Interviewer: What is the target, and where does the binder sit?

Designer: It is 4745_t:CDS:1 from Acaulospora morrowiae, possibly just one domain of it. A 76-residue minibinder lies against a mostly helical patch of aromatic, charged and polar residues. All structures and binding outcomes here are computed, not measured.

Interviewer: The target sequence is: MQRVYPMEELSPTISLVIDHYGYSEDFFKLRSLWKTLSSDPRIKLNLNHHNSYIEALCRCKAFNQAVSVFLDDFLRKKIKPSLRTLLSIITPLRAANKKLLETNLLEFVEKTWPDVHNEFYKHDFAENKPKK

The starting binder is: MSFLERAARALRALIRAARRGPSPGIARALRRIFAETYRENGADPAKYGFDSMSDEELVGEAEDVLYAVQQQLRRQ

Structure prediction before any mutation:
């Protein structure tokens, strides 16, 4: 009988460990963990795990890897991101003043998912309005 | 000068050089520094496919690794 990974039980733990390395700003341990997880065919990484990894990379200030992973996950795999997914990478890019990366990413999203881009634009305009 | 200090200096110089014009020599030097830096930090560099990265991917990796090295130096 093959050993079966209980992904329903492991999934939250994977996210917690990813988040831990992100908050610890341990780029190399974060990368090592991700490489181990993504190369194991018995482990099924879901969209939430990918989002946690992108967020953790941004906490490590690894913005080039964060954008690369975003593009690989969503463009290459043809998976549509949500507004929340897009904000999880755009907000840290802005806070770090990474305008070229932000602009390049938003241009890709506009070309590929104009409805998500429009939602982002509406959200962004509402957040930058004067209060009241 | 420590390994991390030498790596940071080399990464800064190689990023500048690659931005002016990437070359096979710059790419080899970047891949060598990545391997040394990952191993110094307890990560197996063979897992990361540095040899398969484009020049643009190598420069992006170099920027992210440089920041991580600088953060480690600040904490020491």
């Amino acid at each position: 009988m093959q050993r079966v990974y209980p992904m329903e039980e492991l999934s939250p733990t994977i996210s917690l460990v990813i988040d831990h390395y992100g908050y610890s700003e341990d780029f190399f341990k974060l990368r090592s963990l991700w490489k181990t997880l993504s190369s194991d065919p018995r482990i099924k990484l879901n969209l939430n795990h990918h989002n946690s990894y992108i967020e953790a990379l941004c906490r490590c200030k690894a913005f080039n890897q964060a954008v690369s992973v975003f593009l690989d996950d969503f463009l290459r795999k043809k998976i549509k991101p949500s507004l929340r997914t897009l904000l999880s990478i755009i907000t840290p890019l802005r806070a770090a003043n990474k305008k070229l990366l932000e602009t390049n990413l938003l241009e890709f999203v506009e070309k590929t998912w104009p409805d998500v881009h429009n939602e982002f634009y509406k959200h962004d305009f509402a957040e930058n309005k004067p209060k009241k | 000068m420590s390994f991390l200090e030498r790596a940071a200096r080399a990464l800064r110089a190689l990023i500048r050089a690659a931005r002016r014009g990437p070359s096979p020599g710059i790419a080899r030097a970047l891949r060598r520094i990545f391997a040394e830096t990952y191993r110094e930090n307890g990560a197996d560099p063979a897992k990361y496919g540095f040899d398969s990265m484009s020049d643009e991917e190598l420069v992006g990796e170099a920027e992210d690794v440089l920041y991580a090295v600088q953060q480690q130096l600040r904490r020491q």

How do they meet?

Designer: The binder's T37, Y38 and N41 in helix 2, with A68 in helix 3, surround target F28. Binder Y38, Y48 and E61 meet target R31, while binder E63 and D64 engage target N64. Each design makes swaps in the best binder so far, the parent sequence.

Interviewer: What does T37F/Y67F do to binding strength?

Designer: Predicted strength falls sharply. Position 37 still touches target F28, and position 67 in helix 3 still touches target C60 and K61. One swap adds bulk and the other removes a hydroxyl, but the contacts don't explain the loss.

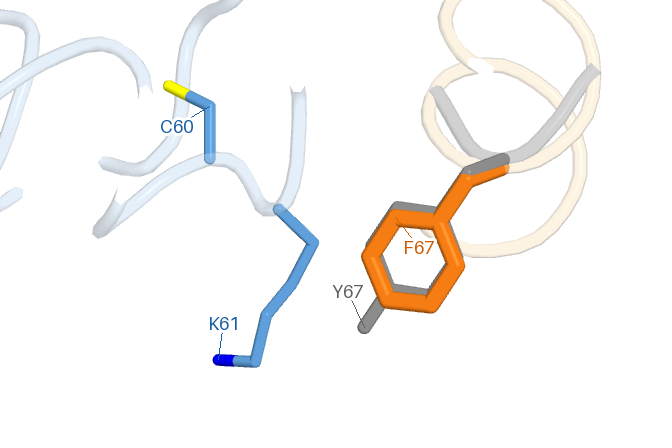
Y67F beside target C60 and K61, with the old side chain gray, the new one orange and target residues blue. Only one of the repeated predictions is pictured each time, with dashes for its possible hydrogen bonds; the description keeps to bonds found in a majority of the models.

Interviewer: If the parent sequence acquires Y48W/E61S/A68N, which way does binding move?

Designer: Far downward, in the prediction, with no reliable placement on the target. Loop residue Y48 normally rests against target R31 and K35, and E61 forms a salt bridge with that arginine. Serine lacks the charge, while asparagine at 68 brings a polar group to target F27 and F28. Any of these swaps could contribute.

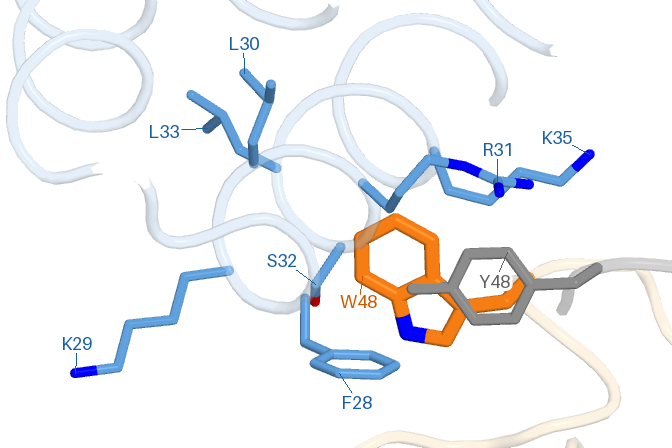
Y48W overlaid on the parent's pose, near target R31, S32 and K35.

Interviewer: Is D64N/Y67R/Q72R a stronger binder or a weaker one?

Designer: A much weaker one is predicted, and its position is uncertain. In the parent sequence, D64 hydrogen-bonds to the backbone of target N64 and Q65, a job neutral asparagine may do less well. Arginine at 67 could also repel target K61. The original Q72 only grazes target F28.

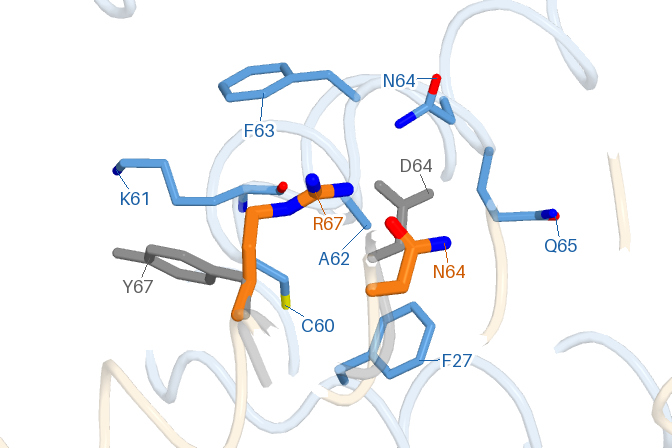
D64N/Y67R overlaid on the parent's pose, near target K61, N64 and Q65.

Interviewer: Does Y48E/G60T/D64Y hold on as well as before?

Designer: No, its modelled hold is far poorer, with no dependable arrangement. Glutamate removes the ring lying against target R31 and K35. Both helix 3 swaps add bulk near target N64, where tyrosine probably cannot reproduce aspartate's compact hydrogen bonding.

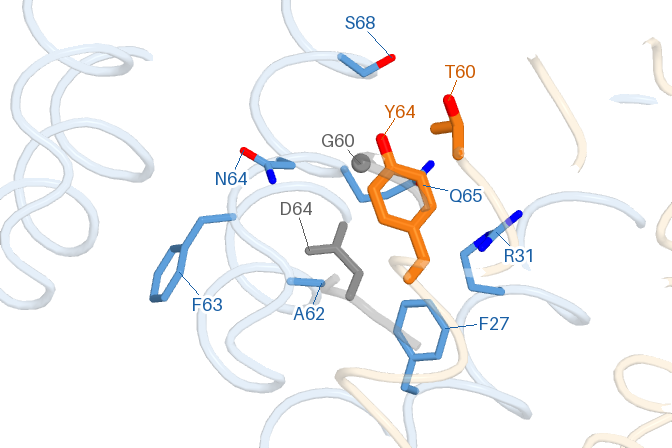
D64Y/G60T with target A62, F63, N64 and Q65.

Interviewer: Would Q70E/Q71N bind more weakly or more strongly?

Designer: More strongly, by prediction, so both swaps enter the parent sequence. In helix 3, Q71 scarcely reaches target E25, whereas the shorter asparagine hydrogen-bonds to it. That may help, although E70, which like Q70 has no steady contact, cannot be ruled out.

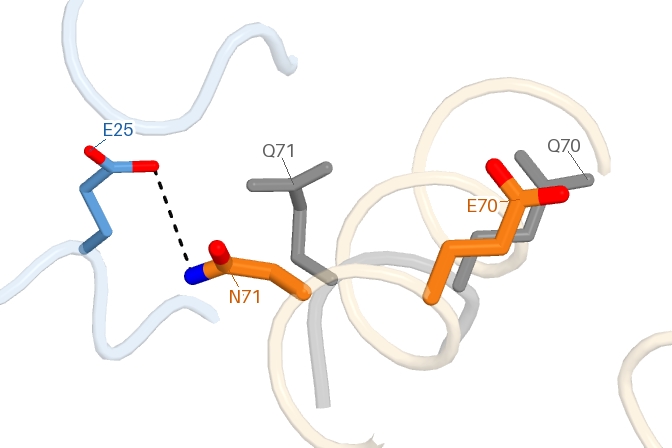
Q71N/Q70E with target E25.

Interviewer: Verdict on Y38G/E61I/A68V?

Designer: Predicted to be severely detrimental, leaving no trustworthy complex. Y38 ordinarily leans on target F28 and hydrogen-bonds to target R31. Glycine can supply neither side-chain contact, and isoleucine cannot replace E61's salt bridge, so the arginine probably loses both polar partners.

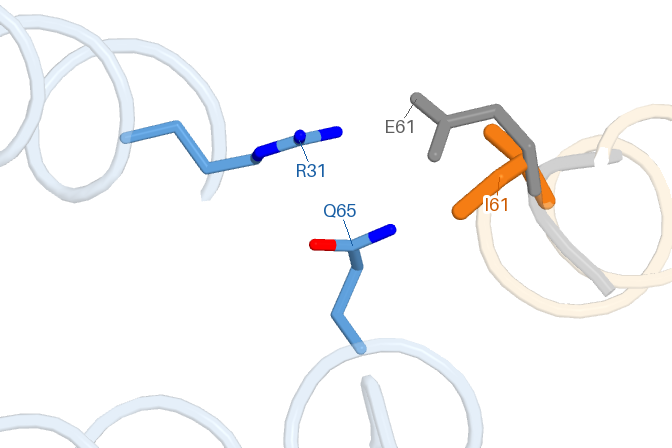
E61I overlaid on the parent's pose, near target R31 and Q65.

Interviewer: How does T37Y/Y38M/G60T affect binding?

Designer: Computed strength drops steeply, and the placement is unresolved. T37 and Y38 both touch target F28 in the parent sequence. Tyrosine at 37 may crowd that spot, and methionine lacks the hydroxyl that bonds to target R31. Threonine might also disturb G60's backbone hydrogen bond to target N64.

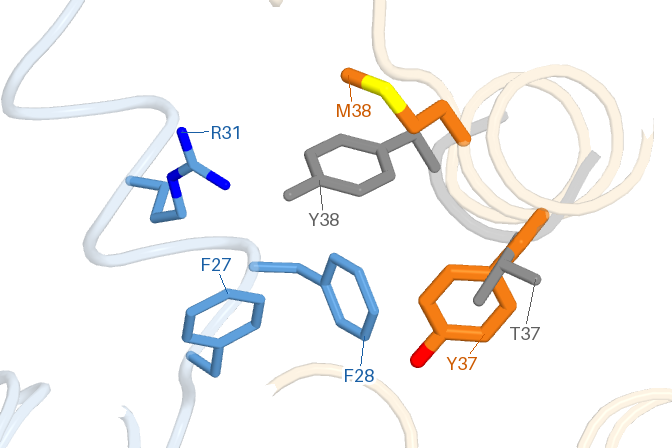
Y38M/T37Y overlaid on the parent's pose, near target F27, F28 and R31.

Interviewer: Suppose we add I26V/E61L. Where does binding go?

Designer: A long way down, the prediction says, with no clear docking position. I26 in helix 2 has no steady target contact, so suspicion falls on leucine replacing the acid paired with target R31. Valine could still affect the binder's own packing.

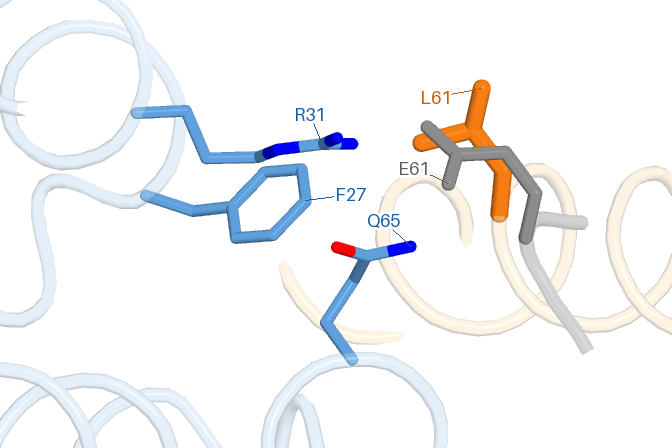
E61L overlaid on the parent's pose, near target F27, R31 and Q65.

Interviewer: Which describes G60E/Y67E, stronger or weaker?

Designer: Weaker, as modelled. E67 gains a salt bridge with target K61 but leaves target C60, and E60 trades a backbone hydrogen bond to target N64 for packing. Binder V65 also meets target F28, and binder R75 pairs with target E25. Added contacts evidently don't guarantee a better design.

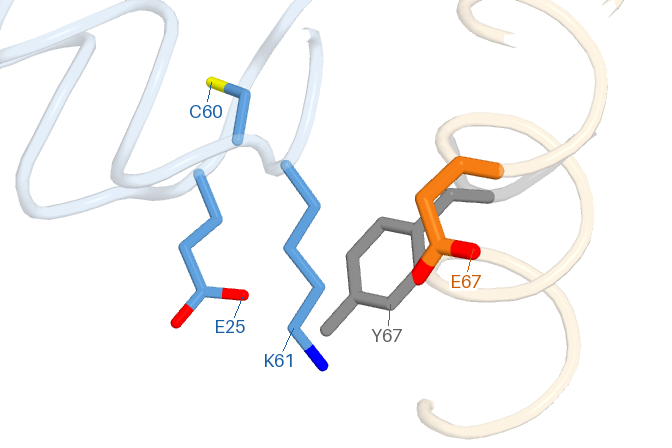
Y67E with target E25, C60 and K61.

Interviewer: Does Y48F/E61N/R75A keep its grip?

Designer: No, the predicted grip is much weaker, and the binder shifts. F48 keeps target R31 but loses target K35. N61 hydrogen-bonds to target Q65 without the old salt bridge, and A75 gives up a bond to target S24's backbone. Binder Y38 and D64 lose hydrogen bonds too, so the disruption spreads beyond the swaps.

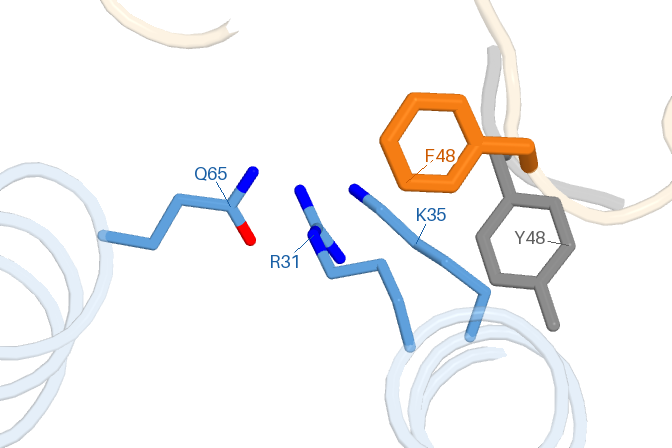
Y48F near target R31, K35 and Q65, with the old binder overlaid on the new pose.

Interviewer: Would N41M/E63A/D64Y be weaker or stronger?

Designer: Far weaker is the expectation, with no settled binding mode. N41 normally touches target F28, while E63 and D64 both hydrogen-bond to target N64, and D64 also grips the surrounding backbone. Removing both acids plausibly dismantles that network.

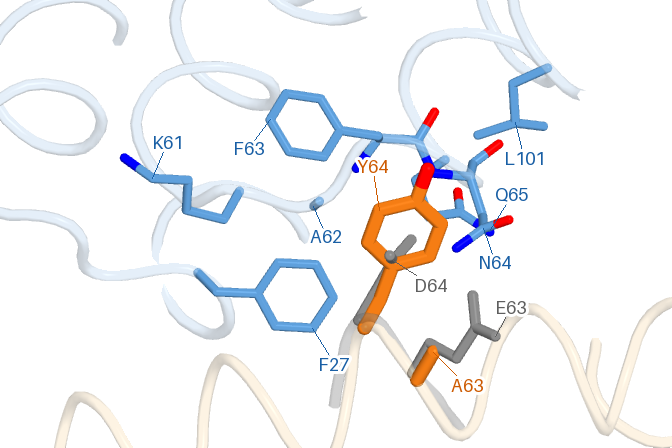
D64Y/E63A overlaid on the parent's pose, near target F63, N64 and Q65.

Interviewer: Your verdict on G60E/E63D?

Designer: Detrimental, in the prediction. Position 60 again exchanges its backbone hydrogen bond to target N64 for packing. Aspartate at 63 keeps the charge but loses its bond to the same residue, suggesting that reach matters.

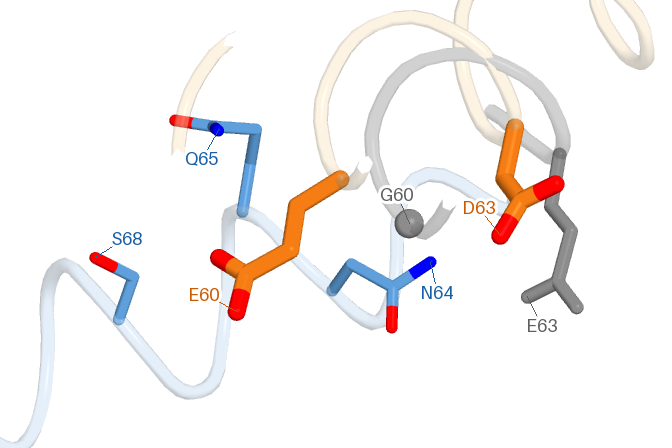
G60E/E63D with target N64, Q65 and S68.

Interviewer: What is the impact of T37V/K47E/Y67V?

Designer: Predicted binding strengthens, and all three carry forward. V37 offers target F28 a nonpolar surface of threonine's size. Loop residue E47 keeps its backbone bond to target K35 and now also rests against it, perhaps helped by the opposite charge. V67 retains target K61 but not C60. Elsewhere, binder N71 bonds to target E25's backbone and binder Q72 settles against target F28. The credit can't be divided.

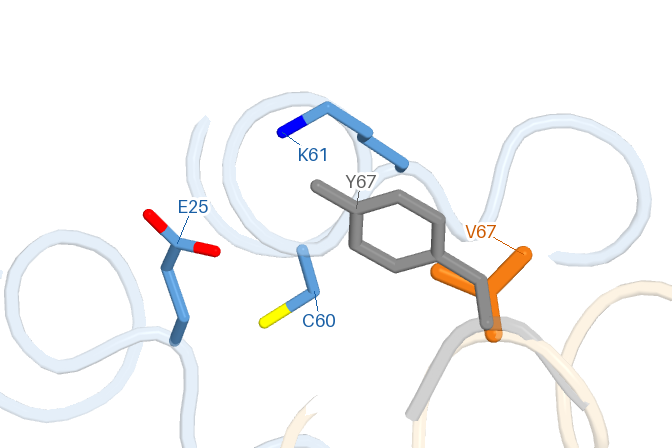
Y67V with target E25, C60 and K61.

Interviewer: If the parent sequence takes G25E/A43M/D55I, which way does binding move?

Designer: Upward, as computed, making this the new parent sequence. Loop residue A43 has no steady contact, but methionine reaches target F28 and S32, and its flexible, nonpolar chain suits an aromatic neighbor. Binder N71 loses its backbone bond to target E25. Binder positions 25 and 55 have no lasting contacts before or after, though they could help indirectly.

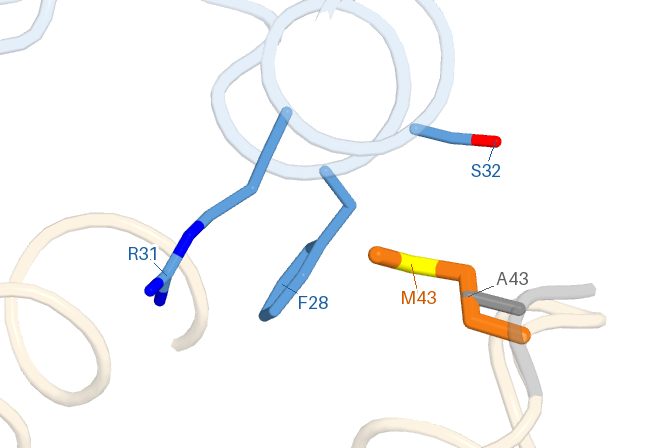
A43M with target F28, R31 and S32.

Interviewer: Is G60E/Q72H the stronger binder or the weaker?

Designer: The weaker, by prediction. Histidine loses glutamine's contact with target F28, a possible cause. Yet E60 keeps the backbone bond to target N64 and adds packing, while binder V65 and V67 pick up target F28 and K61 respectively, so the contacts explain this only partly.

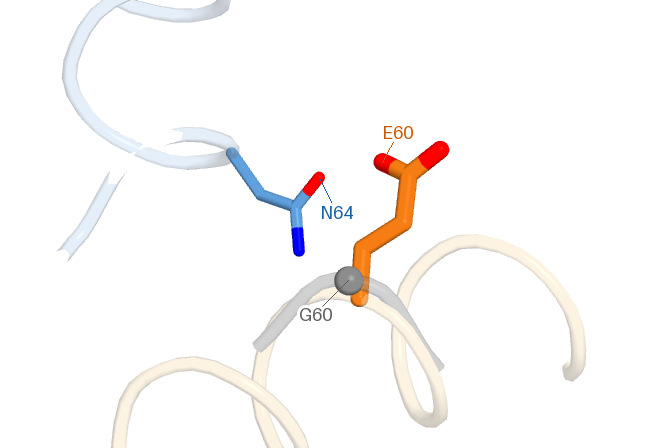
G60E beside target N64.

Interviewer: Does N41Q/E61R/E63A hold the target equally well?

Designer: No, it is expected to hold far less well. Q41 still touches target F28, but R61 puts positive charge beside target R31, and its new hydrogen bonds to target Q65 and S68 apparently don't compensate. A63 cannot keep the bond to target N64. Binder Y38 also loses its bond to target R31, and binder Q72 leaves target F28.

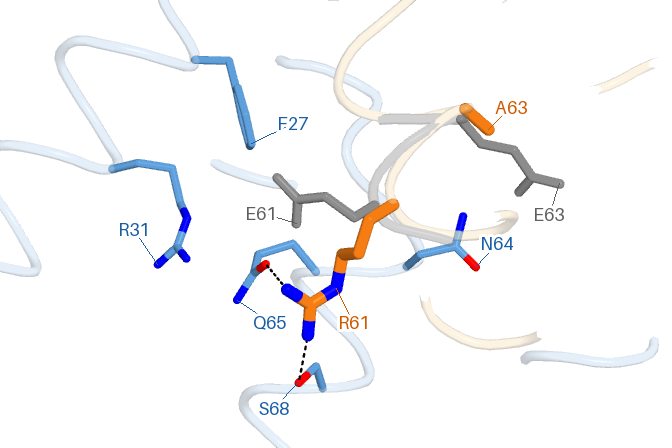
E61R/E63A with target R31, N64, Q65 and S68.

Interviewer: Would M43L/E63L/D64Y bind more weakly or more strongly?

Designer: Much more weakly, as modelled, without a credible placement. Both acids that hydrogen-bond around target N64 give way to largely nonpolar side chains, a likely cause. Branched leucine may also fit target F28 and S32 differently from methionine.

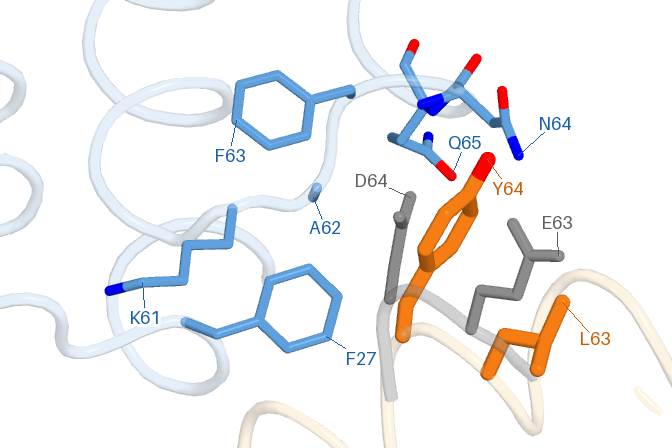
D64Y/E63L with target A62, F63, N64 and Q65.

Interviewer: What is the verdict on M43I/E61M/D64K?

Designer: Strongly detrimental in the prediction, with the pose undetermined. Methionine cannot form E61's salt bridge to target R31, and lysine cannot accept hydrogen bonds from the target backbone as D64 can. Isoleucine's effect beside target F28 can't be separated out.

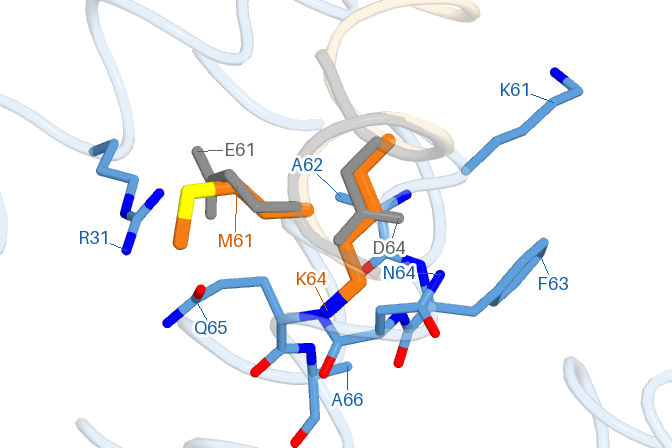
D64K/E61M overlaid on the parent's pose, near target R31, F63, N64 and Q65.

Interviewer: Which design comes out best overall?

Designer: The one carrying Q70E/Q71N, T37V/K47E/Y67V and G25E/A43M/D55I. It is predicted to bind far better than the start, with a confidently modelled interface. Its sequence is: MSFLERAARALRALIRAARRGPSPEIARALRRIFAEVYRENGMDPAEYGFDSMSIEELVGEAEDVLVAVENQLRRQ

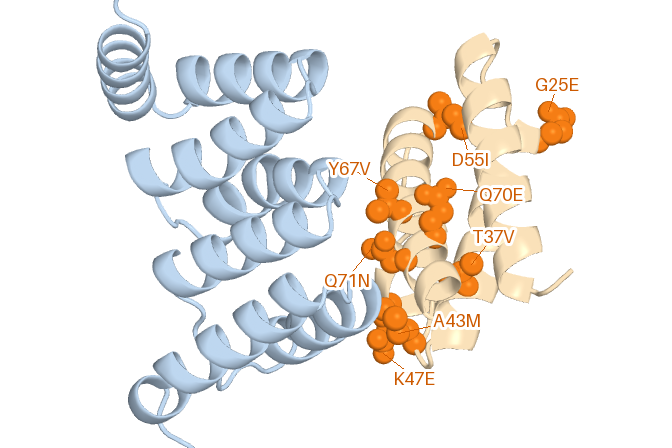
The final complex, with the target pale blue, the binder pale orange and side chains that differ from the start as orange spheres.

Interviewer: So what does this target want from a binder?

Designer: The predictions favor glutamate at binder position 61 and tyrosine at 38 as partners for target R31, with Y48 lying against target R31 and K35. They favor a compact aspartate at 64 for the backbone of target F63 through Q65, supported by binder G60 and E63. Around target F28 they favor close, largely nonpolar packing, supplied by binder V37, Y38, N41, M43, A68, V69 and Q72. At the edges, binder E47 meets target K35, and binder R75 meets target S24.

They disfavor designs that remove or reverse the charge at binder 61 or 64, enlarge 60, shorten 63, or replace the tyrosines at 38 and 48. Because every swap comes with others, these preferences are inferences from combinations.